The binder covers one face of the β-sheet of small ribosomal subunit protein bS6 from Synechocystis, along with a neighbouring loop. Hydrophobic and aromatic side chains fill the middle of this surface, and charged ones line its edges. All structures and outcomes here are computed: changes in binding are judged from predicted complexes, with no laboratory measurement.

Target sequence: MLVNSYELMVILRPDLNEERVSQEVTKYQEFLTNNAAEEVSVKVWGKRRLAYQIRRFNDGIYVLFNFNGEGQQIALIERDMRLNDNVMRFLSIKLTPEKPEKEKKAKAVAVEA

Starting binder, a 69-residue minibinder: SEEEEREAEREAKEYIGALEAFYLERRRKQPGMSPEEIIAILARPLRRRYSPRNARKYIKMFIEVIRRQ

In silico complex, binder last:
């Protein structure tokens, strides 16, 4: 049983006002909590220019979620976000891989023979 | 197929937007981590999602976006 740290970047439509952005943030924060995520935190970056256009928008509203969990939260929240017209793109990153570079270094150092 | 590759590229471009945001966040919060280290971490989702040939292409695109900053 592994508890991993996750980062989830969400890009919302740039034409949402602050109240609607707050509603979407609260929705997904509660979604994560309701699905056994722990240490849930959120940072709203605000409107930023997109590297590549999405749906004819040149800007997006960026929201970063961080949370801990076993991973089942990712499939569930992404399924919901795929159906949410206010969400243009999302990407999750698992921060607690089975073989991090620290483990690679430990292997190399541990070979003292 | 060609159509599948074009759709994959469109998808990858959208993911690169999110990856750029992750890069900027790590540069801000972890100033001791080199750009190369950050890129290596952030390249993993592309390597996992796409073929080796396509992942290399999309990682190059991601790096180009970073360098335009």
């Amino acid at each position: 049983m592994l508890v991993n740290s996750y980062e989830l970047m969400v890009i919302l439509r740039p034409d949402l006002n602050e109240e609607r952005v707050s509603q979407e943030v609260t929705k997904y924060q509660e979604f994560l909590t309701n699905n056994a995520a722990e240490e849930v935190s959120v940072k709203v970056w605000g409107k930023r220019r997109l590297a590549y256009q999405i749906r004819r928008f040149n800007d997006g509203i960026y929201v970063l979620f961080n949370f801990n969990g076993e991973g089942q939260q990712i499939a569930l929240i992404e399924r919901d976000m795929r159906l949410n017209d206010n969400v243009m793109r999302f990407l999750s990153i698992k921060l607690t891989p089975e073989k991090p570079e620290k483990e690679k270094k430990a292997k190399a150092v541990a070979v003292e023979a | 197929s060609e159509e599948e590759e074009r759709e994959a590229e469109r998808e990858a471009k959208e993911y690169i937007g999110a990856l750029e945001a992750f890069y900027l966040e790590r540069r801000r919060k972890q100033p001791g981590m080199s750009p190369e280290e950050i890129i290596a971490i952030l390249a993993r989702p592309l390597r996992r999602r796409y073929s080796p040939r396509n992942a290399r292409k999309y990682i190059k695109m991601f790096i180009e976006v970073i360098r335009r900053q």

The binder's first helix lies across the sheet, over target M9, W45, Y62 and L91, with salt bridges to target E7, K43 and R89. Its third helix meets the loop at target A51 and Y52. Each candidate makes a swap in the baseline, the best design so far, and is compared with it.

The first candidate changes F to V at position 22, in the first helix, where the phenylalanine rests against target E7, L8, M9, L91 and I93. Predicted affinity decreases, and the swap is dropped. The model cannot place this binder with confidence, so there are no new contacts to read. Valine may be too short to cover the hydrophobic patch, and its β-branched side chain is less at home in a helix.

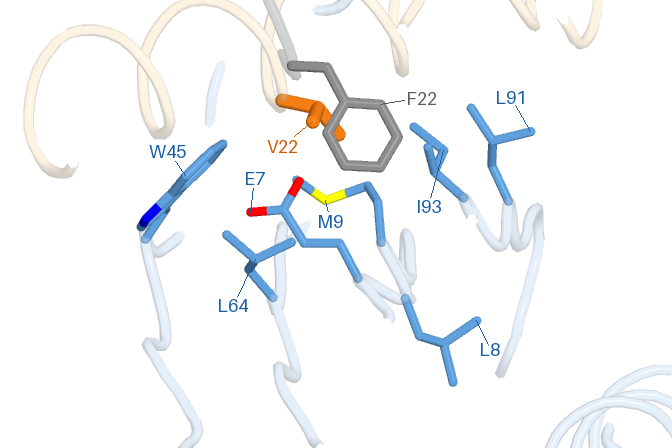
F to V at position 22 near target E7, M9, L91 and I93, with the old side chain gray, the new one orange and target residues blue, as in all the close-ups. Throughout, dashed lines are the polar contacts of just the one model drawn; the text counts only contacts that most of the models share.

One residue earlier comes A to K at position 21. The alanine's methyl group sits against target M9, W45 and Y62. This candidate is a much poorer predicted binder, and no reliable pose emerges. A long, charged side chain probably finds neither room nor a partner where the helix lies so close to the sheet.

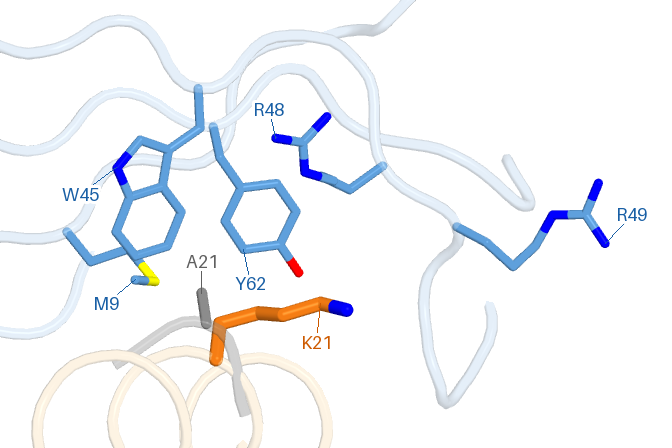
A to K at position 21, with target M9, W45, R48 and Y62.

R to E at position 26 reverses the charge of a first-helix residue that forms a salt bridge with target E7. The candidate ranks lower. Its placement is uncertain, but the likely cause is that an attraction to E7 gives way to repulsion between carboxylates.

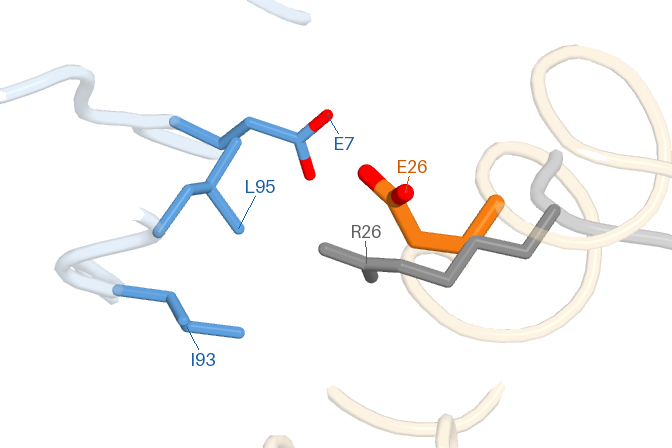
R to E at position 26, with target E7, I93 and L95.

Near the end of the same helix, binder R28 lies close to target K43, another positive charge. With R to D at position 28, the modelled interface deteriorates. No dependable pose shows whether the aspartate pairs with the lysine. Complementary charge is evidently not enough, perhaps because aspartate is short and supports a helix less well than arginine.

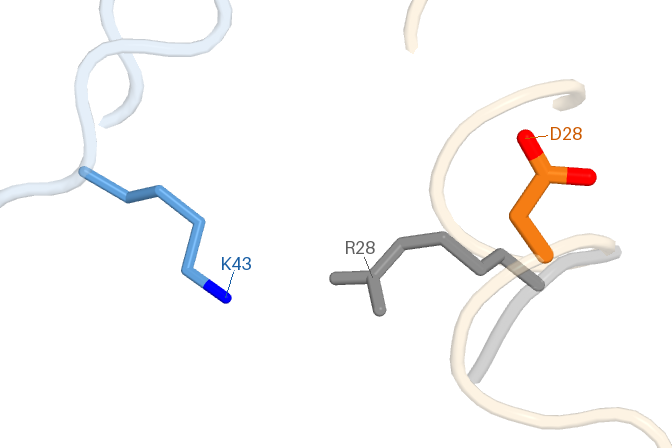
R to D at position 28, beside target K43.

The next swap is E to A at position 20, a first-helix residue that only grazes target A51. The result is inferior by the score, and the starting design remains the baseline. The alanine makes no lasting contact, and the binder moves: its A18 comes away from target M9 and L91, and its A21 from M9. That lost packing may account for the decline, though the glutamate's faint contact does not explain the movement.

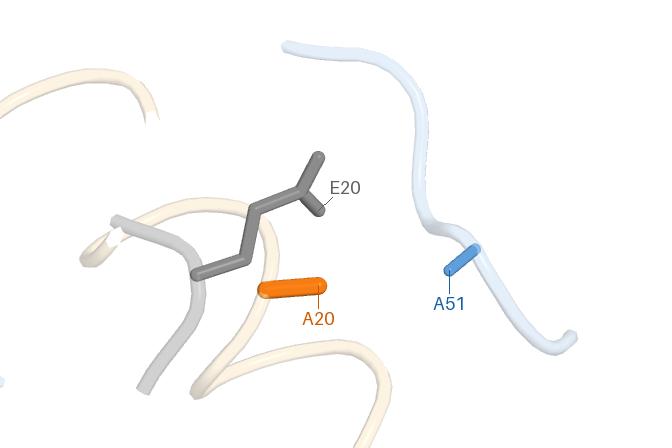
E to A at position 20, near target A51.

In the second helix, R to E at position 44 replaces an arginine with no consistent hold on the target. Predicted affinity falls. The glutamate has no regular partner either, so the contacts leave this result unexplained.

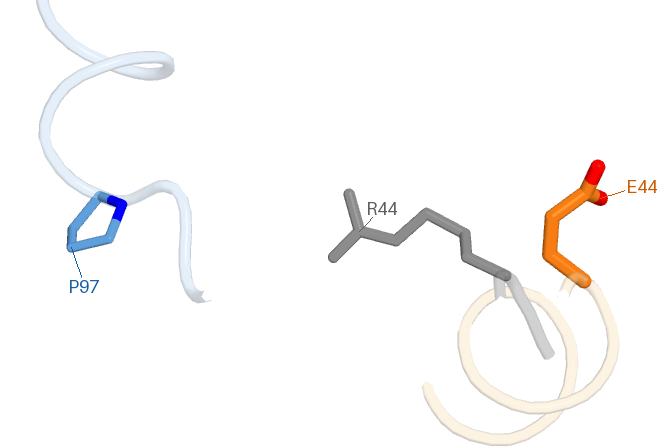
R to E at position 44, with target P97.

F to L at position 22 returns to the phenylalanine lying on target E7, L8, M9, L91 and I93. The modelled interface improves greatly, and this candidate becomes the baseline. Leucine packs against target M9 and L91, and the binder settles into a different pose. Binder K29 gains a salt bridge to target E7 and a hydrogen bond to target N66, although binder E25 also comes close to the like charge of E7. Leucine plausibly offers the reach and helix preference that valine lacks, while letting the helix seat itself in a way the rigid ring does not.

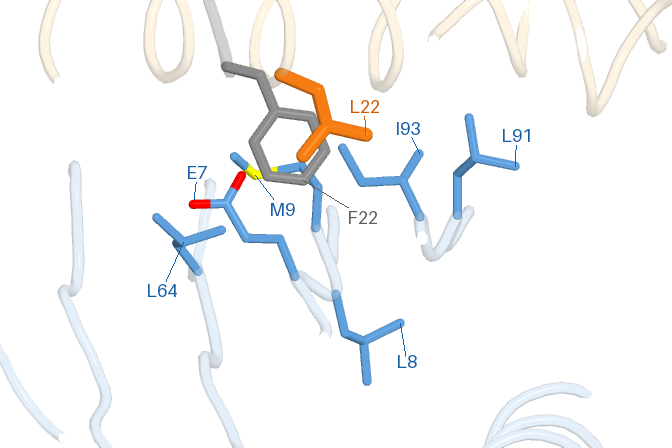
F to L at position 22, with target E7, M9, L91 and I93.

On this baseline, which carries L22, A to Q at position 21 replaces the methyl group facing target M9, W45 and Y62. The candidate ranks far lower. Glutamine touches W45 and Y62 and forms a hydrogen bond with target R48, but the binder is displaced. Its A18 loses target M9 and L91, and its Y15 loses a hydrogen bond to target R89. Making room for the larger side chain appears to cost more than the new bond returns.

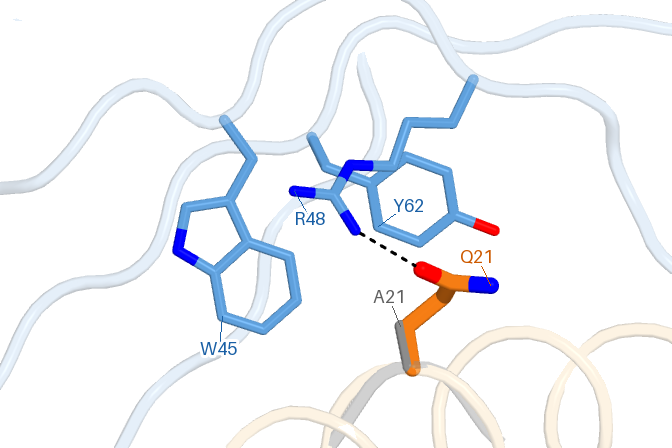
A to Q at position 21, with target W45, R48 and Y62 and the old binder superposed on the new pose.

R to A at position 44 trims the second-helix arginine, which in this baseline just brushes target K94. Predicted affinity decreases sharply. Alanine has no persistent contact, and little changes elsewhere: binder L22 reaches target E7, and binder E25 moves away from it. Nothing here explains so large a loss. Since glutamate also does worse, the arginine may matter to the binder's own structure or overall charge.

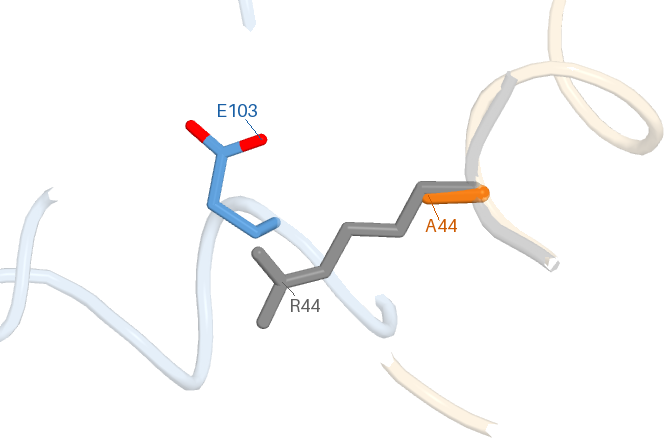
R to A at position 44, with target E103 and the old binder overlaid on the new pose.

Another candidate takes R to Q at position 28, removing the positive charge beside target K43. It is far inferior by the score. Glutamine scarcely reaches K43, and in the altered pose binder K29 loses its salt bridge to target E7, while binder L22 comes against E7 and binder E25 leaves it. Acidic and neutral replacements both fare worse than arginine, which suggests that it helps position this end of the helix despite the nearby like charge.

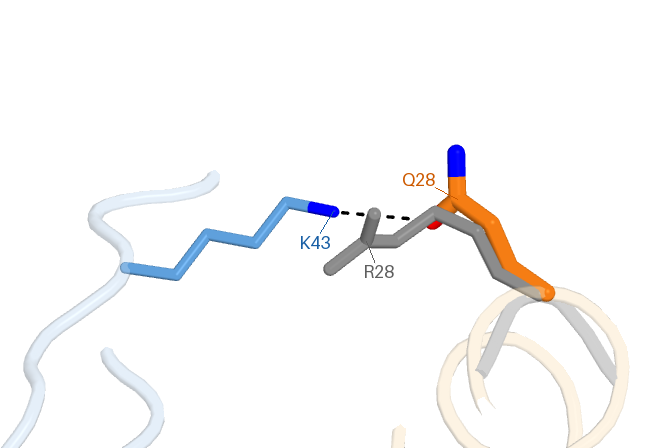
R to Q at position 28, with target K43 and the old binder aligned to the new pose.

A to I at position 21 puts a larger hydrophobic residue where alanine meets target M9, W45 and Y62. The modelled interface deteriorates markedly, and the baseline stays as it is. Isoleucine keeps those neighbours and adds target R48, yet the pose changes, separating binder Y15 from target R89 and binder I16 from target Y52. Charged, polar and hydrophobic replacements all do much worse here, so size is the likely problem.

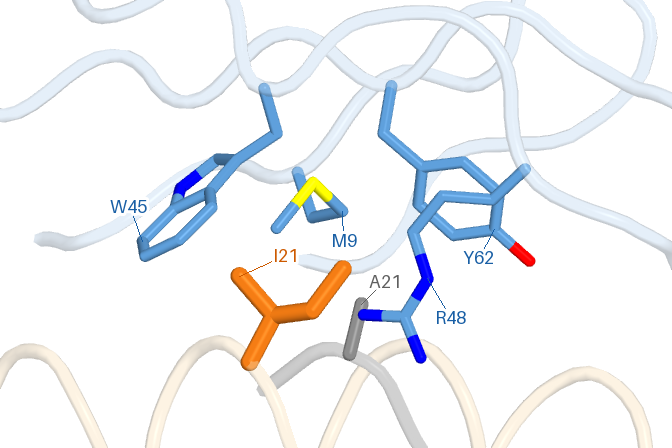
A to I at position 21, among target M9, W45, R48 and Y62.

A turn earlier in the helix is G to N at position 17, where glycine makes only glancing contact with target I11 and Y62. This candidate is a better predicted binder and becomes the baseline. Asparagine packs against target L50 and Y52 and forms hydrogen bonds with the backbone of target A51 and Y52. Backbone groups in a loop are often free to take a partner, and a short amide seems well suited to reaching them while filling space that glycine leaves empty.

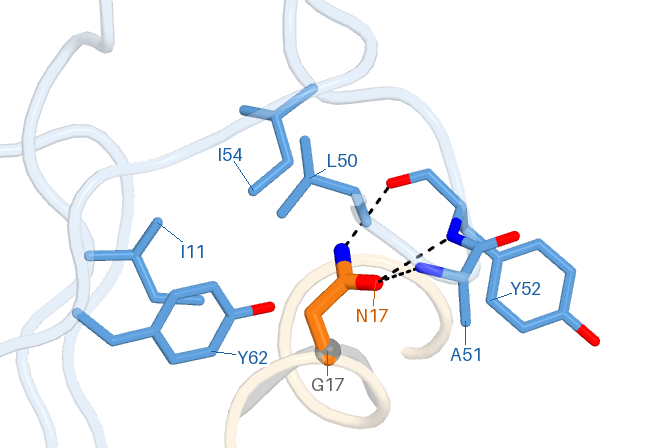
G to N at position 17, with target I11, L50, A51, Y52 and Y62.

With L22 and N17 in place, Y to F at position 15 removes the hydroxyl from a first-helix ring lying against target R89 and L91. Predicted affinity is essentially unchanged, and the tyrosine stays. Phenylalanine keeps the same packing. Further along, binder L22 picks up target E7, binder E25 draws away from it, and binder K29 loses its hydrogen bond to target N66. The tyrosine has no hydrogen bond to R89 in this baseline, so the ring probably supplies what matters.

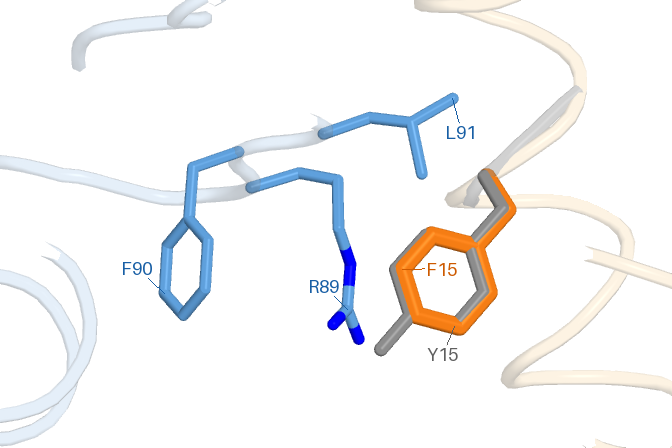
Y to F at position 15, with target R89, F90 and L91.

E to R at position 37 reverses a charge on the second helix, at a residue with no stable target contact. The candidate ranks level with the baseline and is not carried forward. Arginine finds no lasting partner either, as expected for a site outside the interface.

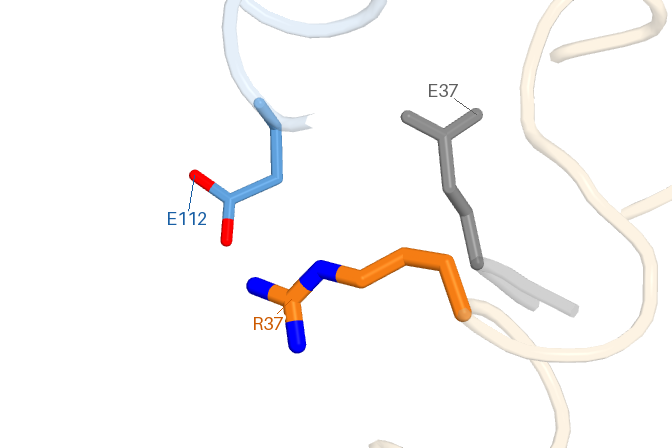
E to R at position 37, with target E112.

E to D at position 20 shortens the glutamate that skims target A51. The modelled interface holds steady, so the baseline is kept. Aspartate makes only a marginal contact with target R48, apparently too little to matter.

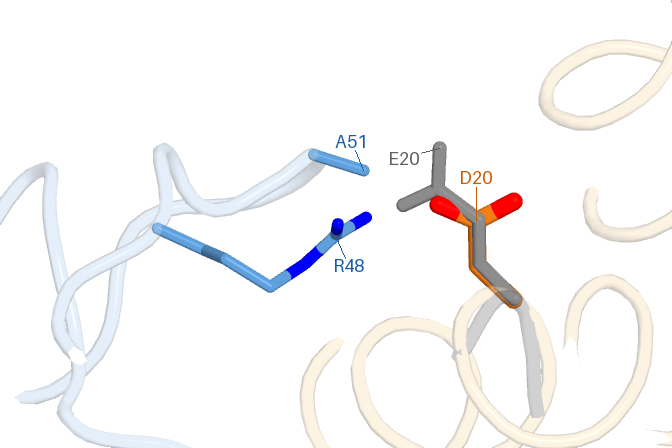
E to D at position 20, with target R48 and A51.

E to I at position 20 exchanges that same lightly touching glutamate for a hydrophobic side chain. The candidate is about equal by the score and is not adopted. Isoleucine likewise only grazes target A51, and binder V65 loses its packing on that residue. Charge seems unimportant at this position in this baseline. The earlier decline with alanine could reflect its smaller size or the different baseline, and these candidates do not separate the two.

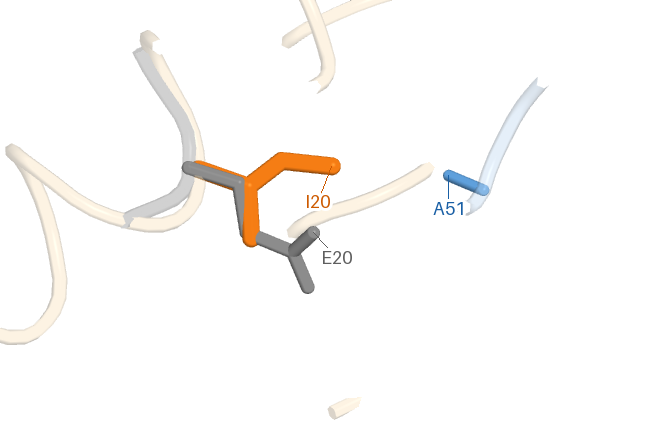
E to I at position 20, near target A51.

The best design overall carries F to L at position 22 and G to N at position 17. It is a far better predicted binder than the starting design, and its interface is modelled with confidence.

Final binder: SEEEEREAEREAKEYINALEALYLERRRKQPGMSPEEIIAILARPLRRRYSPRNARKYIKMFIEVIRRQ

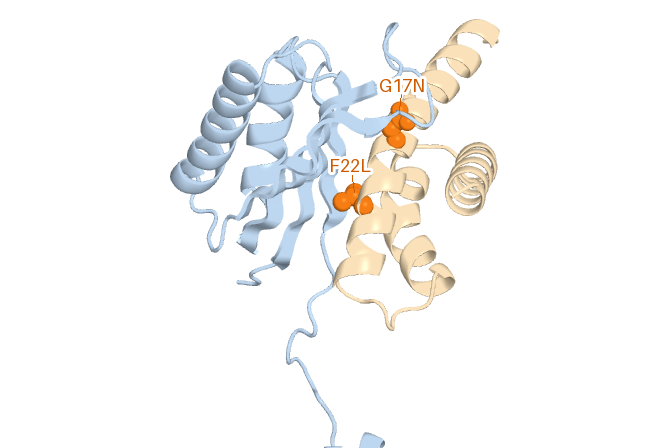
The final complex, with the target pale blue, the binder pale orange and the side chains that differ from the start shown as orange spheres.

Against this target, the predictions favor a helix lying close to the sheet. Binder A18 and A21 sit over target M9, with A21 also against W45 and Y62, and position 21 should stay small. Position 22 does best with leucine, which in the final model rests on target M9 and I93, ahead of both phenylalanine and valine. Position 15 accepts either tyrosine or phenylalanine against target R89 and L91. At the loop, the predictions favor asparagine at position 17 to bond with the backbone of target A51 and Y52, while binder K13, I16, M61 and V65 pack around Y52. Binder L19, L24, L42 and P45 extend the hydrophobic cover, though no swap tests them.

At the edges, the model pairs binder R26 and K29 with target E7, binder E25 with target K43, and binder E14 with target R89. Position 37 tolerates a charge reversal, and position 20 tolerates aspartate or isoleucine. The predictions argue against bulk at position 21, an acid at position 26, and possibly alanine at position 20. They also favor keeping the arginines at positions 28 and 44, even though their direct contacts make them look dispensable.